# An antibody Fv against intraflagellar transport protein 22

Our starting design is an antibody Fv that sits against a helix and several loops of the intraflagellar transport protein 22 homolog from Panagrolaimidae. Every structure and binding outcome here comes from computation, and none from experiment.

The target: MSFESKNKVKILVVGPAKCGKTCISSYVADTTEFANKEYRPTKGVRILELESADFRIPDRQSERIIELWDCSGDKKYESSWPALRLGAMGAVLVADPEKTSGEELLLWFNEFVVKIGLKLDHVMVLLHHTSERTNDSAIADFRLPQQMSGIYTVPSNIDHEGESLKTEFNRFLMQLFADAN

The starting design: VH: QVHLVQSGSELKKPGASVKVSCKASGYTFDDYSIKWVRQAPGQGLEWMGWIFPKYGIPAYAQGFTGRFVFSLDTSVDTAFLEISSLKTEDTGIYYCATEPSGSPRRLLPNDQLEIVWGRGTLVTVSS VL: QSVLTQPPSASGTPGQSVNISCSGSSSNIGDFEVYWYQQLPGTAPKLLIYRNDERASGVPDRFSGSKSDTSASLAISGLRSEDEADYYCATYDVKSSTNLFGGGTKLTVL

Modelled complex:
């Protein structure tokens, strides 16, 4: 089998519907002038392409293409999930801590991390607030299930902390590329 | 108060089917998983898997992906375990459990971690 | 496969302290939080300890948990006759993608 996929790193962006996945994916993609978009509405996915050269990756592998697969959280696309997760090298789980319990994230973790055997340090949780960053009690009360213990978890609010989101995403990519070497 | 009420004991022959119920009350059923645990006679506890009611999508532990089916009737806040093609090795007590604390929808300070268990349903499979 | 190993039995007299061990691996206890359950004879299990060392609601402070490397321990001080039960450790195991229970420890209070 050809290894042309060595130049592409597929990262899933998954989680419950209406938790801000599309906004986060678009925001990260807009920080690169070379991002491309592909939308497959019958599968409930939007594919954004980023160049690794826009992130400070220490090796000469900075010429890799990063594909963000922004997957719909709508259950009606469940039949597409096996195809969407195939070949992913990392995952970003997005949840709104005011709307989503940690146990709800476990479904997404099981379907998109466990079923393809991703390492836990290739997984990141974003607790996204779409309207207000001042709801610190919802973030403080949020508890991941024991199955997700130790997964790197960050709060995210694009309106106030967008630079922090890009920094955290860059750290995630650096860790992913370090292990993929 | 959170309660899980399980159906009564079952006596079945090999090859038959059984459906155990687990009725929940005292919390928002849709928001928390129902977990299933088996205990064979004189043996320890064994995780079977779980189902998350909001989506109705089950997850089965290894060894439970065939004859065991988790399902729901959310109109009456009830989870079900169905075992088909019963074998004598299926004899045991079947527990449901839930963990309705941790990340409440409201900002109510009821975040002590508890796992609430049903009393168990004894399923006996013998010729 | 992945196994959580507990001694099959333990014993003590009223007022003594006892420790119940739980040995695992880096794929379970090493990376994941340990829970402890008590099962009194003829009853459903009851959560004692979660997140390695936190007591569940209503659990007396004479029960405590700890974890080091790939092992966990449940300590019971001031033993009482009502502590006679089976005790199970539990955690997640990434190798088998499932929760695991230890084999259980039957505690006898003499």

Residues are numbered sequentially along each chain, not by an antibody scheme. Heavy-chain S33 and K35 engage target E103, while heavy-chain K54 pairs with target E104. Heavy-chain W50, Y55 and I57 cover a greasy patch around target L107. The light chain meets target L120 and the loop from R143 to S149.

Each mutant is compared with the parent, the best design so far.

## CDR-H2 and the light-chain edge

We begin with heavy-chain I57H and S103T, plus light-chain S97I. The model says these swaps greatly weaken the interface. In the parent, heavy-chain I57 nestles against target E78, W81 and L107, while both serines only graze the target. The mutant has no reliable placement. A polar histidine may suit that greasy spot poorly, but the swaps cannot be separated.

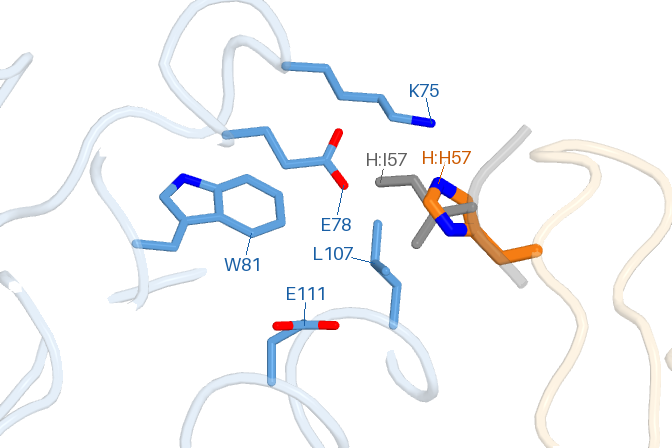
Heavy-chain I57H near target E78, W81 and L107, with the old side chain gray, the new one orange and target residues blue. Only one of the repeated predictions is pictured each time, with dashes for its possible hydrogen bonds; the discussion ignores those that don't recur across predictions.

The mutant with heavy-chain Y55D and light-chain F32T is predicted to bind far less avidly than the parent. The tyrosine hydrogen-bonds to target K75 and E104 and lies against L107 and W108; the phenylalanine covers target L120 and Q147. With both rings gone, the model cannot settle on a complex. Aspartate would also bring negative charge toward target E104, a plausible added cost.

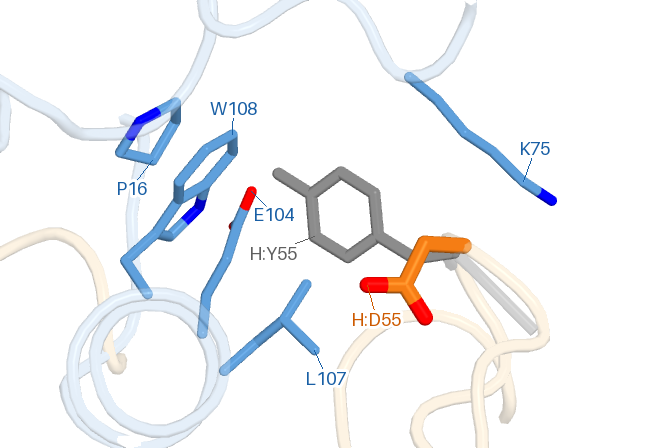
Heavy-chain Y55D, laid onto the parent's pose, with target K75, E104, L107 and W108.

Heavy-chain G102L with light-chain F32G gives a weaker predicted binder. The parent's glycine brushes target D141 and R143, and the mutant's position is uncertain. Leucine may crowd that spot, or losing the light-chain side chain may uncover target L120.

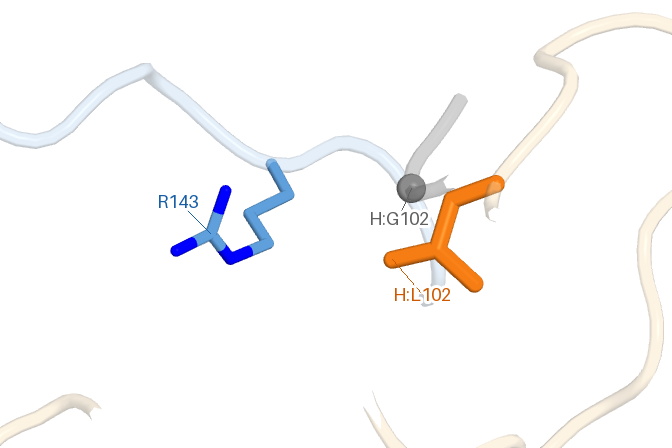
Heavy-chain G102L beside target R143.

When you put in heavy-chain P100L and light-chain F32M, predicted affinity rises, and this becomes the parent. Neither proline nor leucine holds a steady target contact. Methionine only skims target L120, Q146, Q147 and S149, but light-chain V94 now rests on L120. Perhaps the flexible methionine lets its neighbours settle, or removing proline relaxes CDR-H3. The contacts do not tell us which.

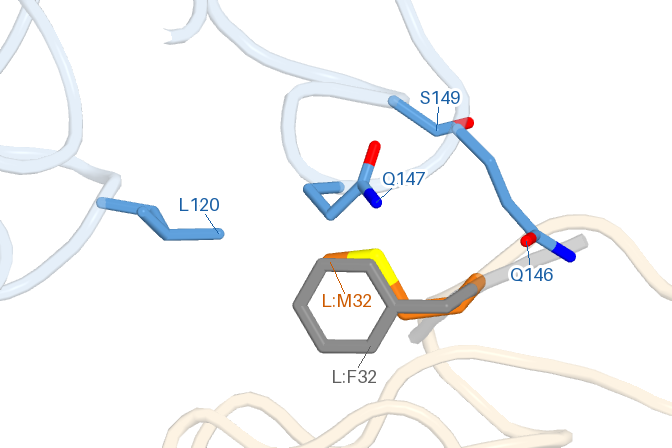
Light-chain F32M with target L120, Q146, Q147 and S149.

## Charged contacts and their surroundings

In our screen, heavy-chain K54Y with light-chain E33L is predicted to weaken binding sharply. The lysine forms a salt bridge with target E104. The glutamate lies against target S149 and hydrogen-bonds to Q146 through backbone. No dependable pose remains, possibly because both swaps put uncharged, greasier groups against polar partners.

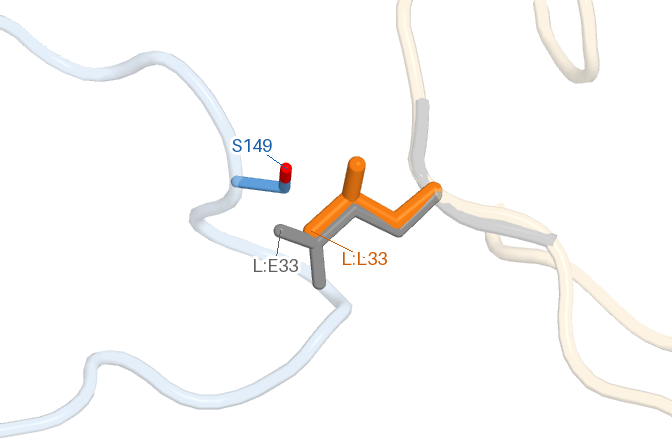
Light-chain E33L, laid onto the parent's pose, beside target S149.

Now take heavy-chain I57L and R106I with light-chain Y92R. The model says the interface becomes much weaker. The parent has the isoleucine against target W81 and L107, the arginine paired with target D141, and the tyrosine on target Q147. The mutant cannot be placed with confidence. Even leucine branches differently from isoleucine, so shape, charge or the missing ring could each matter.

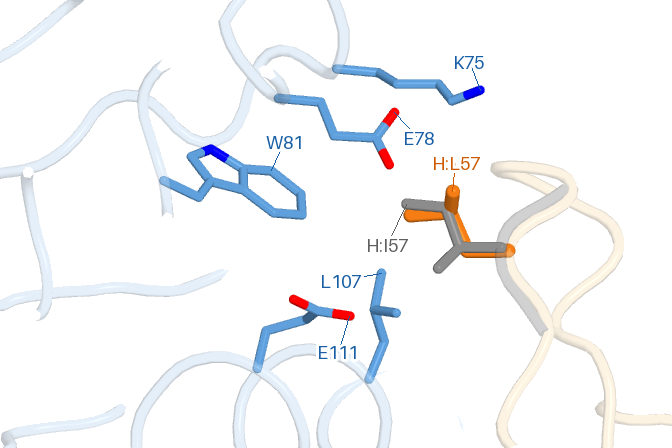
Heavy-chain I57L, laid onto the parent's pose, among target K75, E78, W81, L107 and E111.

Combining heavy-chain K54Y and A59T with light-chain M32N is expected to make binding far less avid. The alanine and methionine touch the target only lightly, and the mutant finds no convincing fit. Both mutants carrying K54Y fall steeply, which suggests that the salt bridge to target E104 matters, although that swap never appears alone.

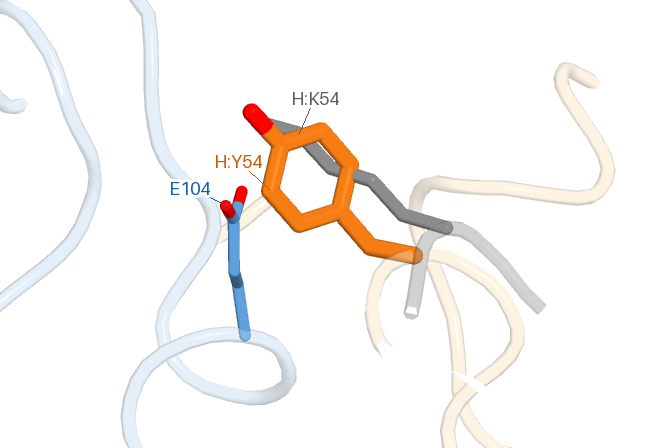
Heavy-chain K54Y, laid onto the parent's pose, next to target E104.

## CDR-H3 and neighbouring loops

As a variant of the parent, heavy-chain P104F with R106H is a stronger predicted binder, so we carry both forward. Proline lies on target K99, T100 and S101; phenylalanine keeps these and reaches E98. Histidine gives up the arginine's salt bridge to target D141 and makes no lasting contact. Meanwhile, heavy-chain Y32 gains contact with target S101, and heavy-chain D111 with target D141. A broad ring plausibly covers this loop better, though the pair shares the credit.

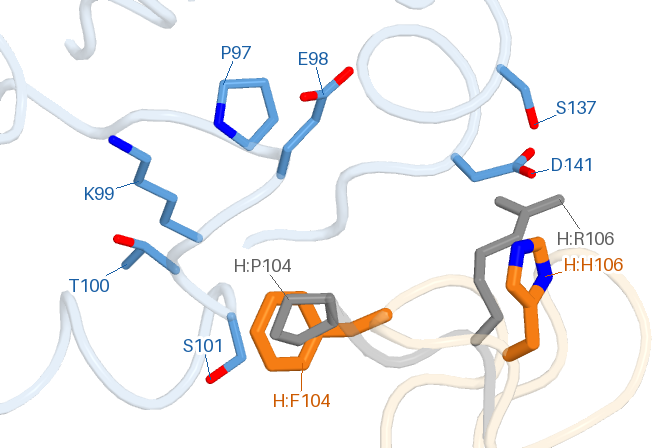
Heavy-chain P104F and R106H with target E98, K99, T100, S101 and D141.

Put in heavy-chain F52A and light-chain V94I, and predicted affinity falls steeply. The phenylalanine lies over target E103 and E104, and the valine against target L120. The mutant's pose is unresolved. One swap removes bulk and the other adds it, and this comparison cannot assign the loss to either.

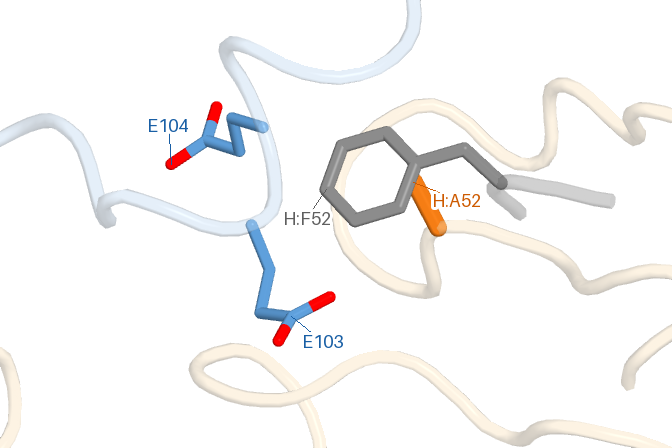
Heavy-chain F52A beside target E103 and E104.

Heavy-chain N110A and D111G with light-chain M32F are predicted to leave binding about unchanged, and we keep the parent. Alanine grazes target D141 just as asparagine does. Glycine loses the aspartate's contacts, including a salt bridge to target R143. Phenylalanine covers target L120 and Q147, as methionine does in this parent, and heavy-chain Y55 gains contacts with target K75 and W108. So the salt bridge looks dispensable here, or its loss is offset.

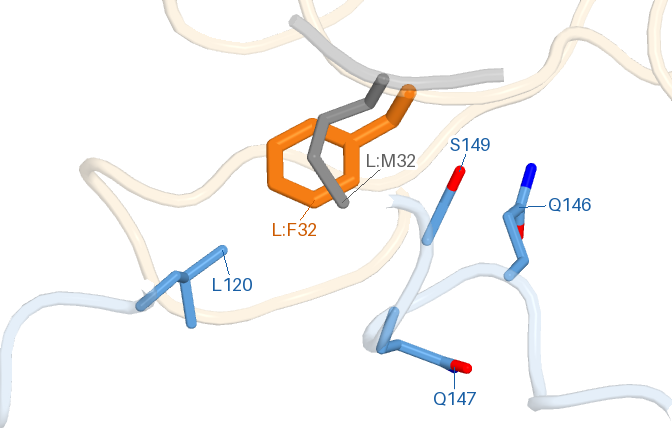
Light-chain M32F with target L120, Q146, Q147 and S149.

With heavy-chain D111E and light-chain E33N, the model says the interface weakens greatly. The parent's aspartate pairs with target R143, and its glutamate meets target Q146 and S149. The mutant has no trustworthy placement. Since the aspartate could be lost in the previous mutant, suspicion falls on the light-chain swap, though a longer heavy-chain side chain might also crowd the site.

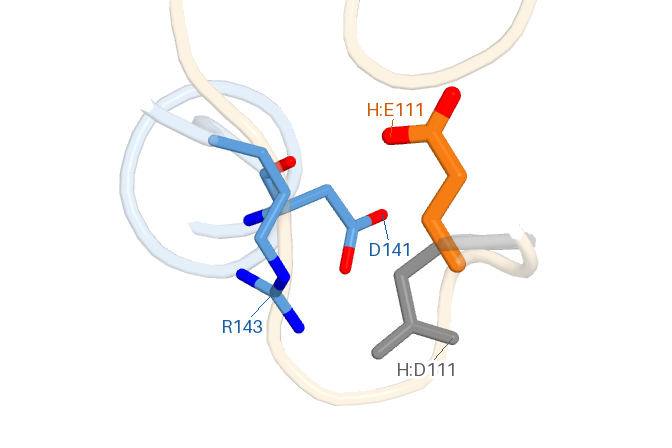
Heavy-chain D111E, laid onto the parent's pose, near target D141 and R143.

## Around the target's acidic helix

The mutant with heavy-chain W50Y and Y55M and light-chain Y35F is predicted to bind much less avidly. The tryptophan spans target L106, L107 and N110, the heavy-chain tyrosine combines packing with hydrogen bonds, and the light-chain tyrosine leans on target Q146. The model finds no settled complex. These swaps stay hydrophobic but give up ring area and hydroxyl groups, so greasiness alone is probably insufficient.

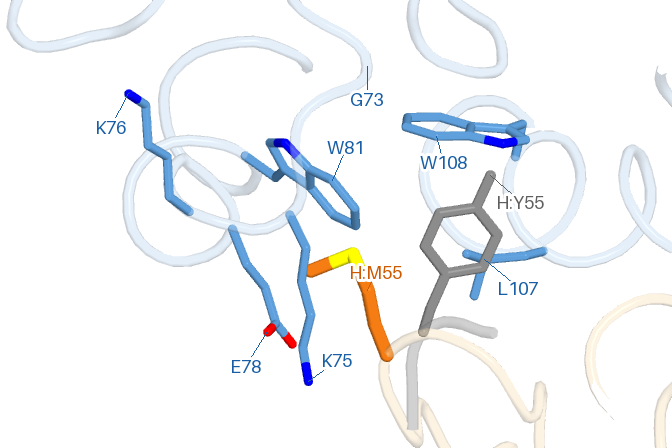
Heavy-chain Y55M, laid onto the parent's pose, with target K75, W81, L107 and W108.

Heavy-chain Y32H with light-chain R51M makes a far weaker predicted binder. The tyrosine rests on target S101 and E103. The arginine lies against target R143 despite their like charges. Removing that repulsion sounds helpful, yet the mutant cannot be docked reliably. The smaller ring or the loss of arginine packing may outweigh any relief.

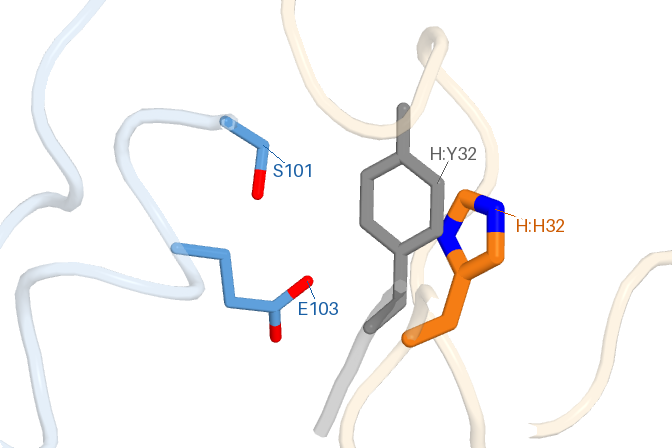
Heavy-chain Y32H beside target S101 and E103.

When you introduce heavy-chain F52K and R105Y with light-chain M32Q, predicted affinity drops sharply. In the parent, the phenylalanine covers target E103 and E104, the arginine has no steady partner, and the methionine covers target L120 and Q147. No clear pose emerges. Lysine looks attractive near glutamates, but heavy-chain K35 and K54 already serve them, and glutamine may be too polar for target L120.

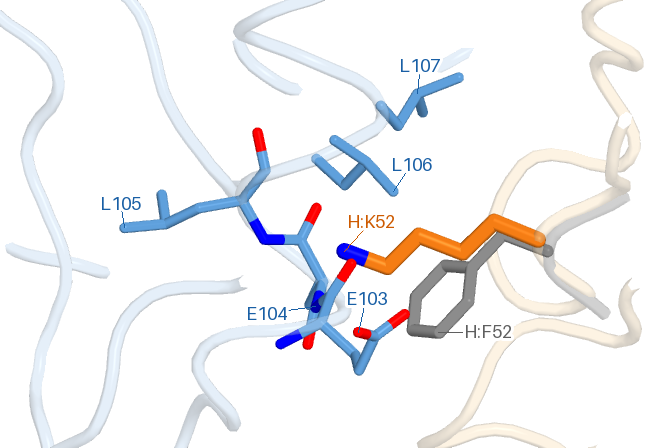
Heavy-chain F52K, laid onto the parent's pose, with target E103, E104 and L107.

In our screen, heavy-chain F52A and E114K with light-chain T91S are predicted to strengthen binding, giving a new parent. Alanine touches target L107, whereas phenylalanine lay over E103 and E104. Heavy-chain Y55 leaves target E104, meets K75 and hydrogen-bonds to the backbone of G73. Heavy-chain K54 loses packing but keeps its salt bridge, and heavy-chain D31 comes close to the like charge of target E104.

Heavy-chain position 114 has no steady contact before or after, and the light-chain serine loses a faint touch on target Q146. The smaller alanine may let CDR-H2 resettle. But F52A also appeared in a much weaker mutant, with light-chain V94I, so its companions evidently matter.

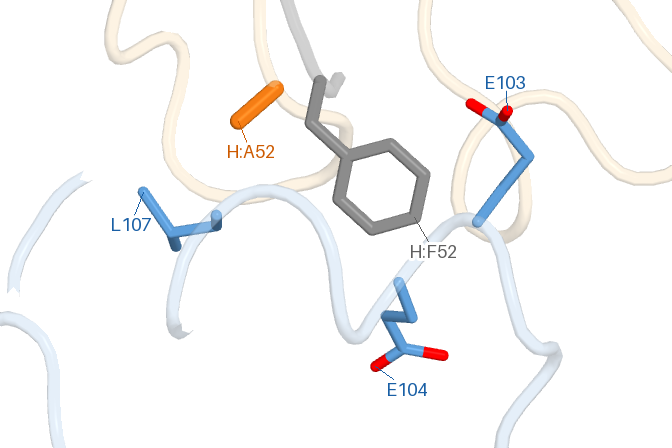
Heavy-chain F52A with target E103, E104 and L107.

## What this target wants

That mutant is the best overall, with a confidently modelled interface and far better predicted binding than the start. It carries heavy-chain F52A, P100L, P104F, R106H and E114K, and light-chain F32M and T91S.

The final design: VH: QVHLVQSGSELKKPGASVKVSCKASGYTFDDYSIKWVRQAPGQGLEWMGWIAPKYGIPAYAQGFTGRFVFSLDTSVDTAFLEISSLKTEDTGIYYCATELSGSFRHLLPNDQLKIVWGRGTLVTVSS VL: QSVLTQPPSASGTPGQSVNISCSGSSSNIGDMEVYWYQQLPGTAPKLLIYRNDERASGVPDRFSGSKSDTSASLAISGLRSEDEADYYCASYDVKSSTNLFGGGTKLTVL

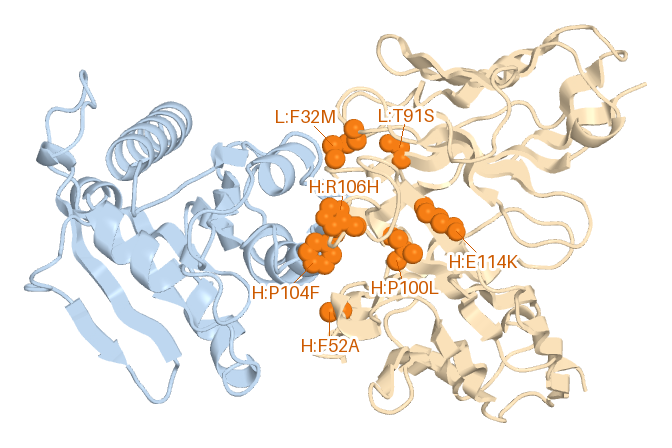
The whole final complex, with the target pale blue, the binder pale orange and side chains that differ from the start as orange spheres.

The predictions favor aromatic and branched side chains over the target's W81, L106, L107 and W108 patch, supplied by heavy-chain W50, Y55 and I57. For target E103 and E104, they favor heavy-chain S33 as a hydrogen-bond donor and K35 and K54 as positive partners. The target loop from E98 to S101 accommodates a broad ring at heavy-chain 104. On the light chain, they favor methionine or phenylalanine at 32, glutamate at 33 by target S149, and tyrosines at 35 and 92 against target Q146 and Q147.

The predictions argue against stripping heavy-chain Y55 of its ring, removing the charge of heavy-chain K54, replacing light-chain E33, or making light-chain 32 tiny or polar. Salt bridges to target D141 and R143 appear negotiable. Because every swap came with others, these preferences remain inferences from combinations.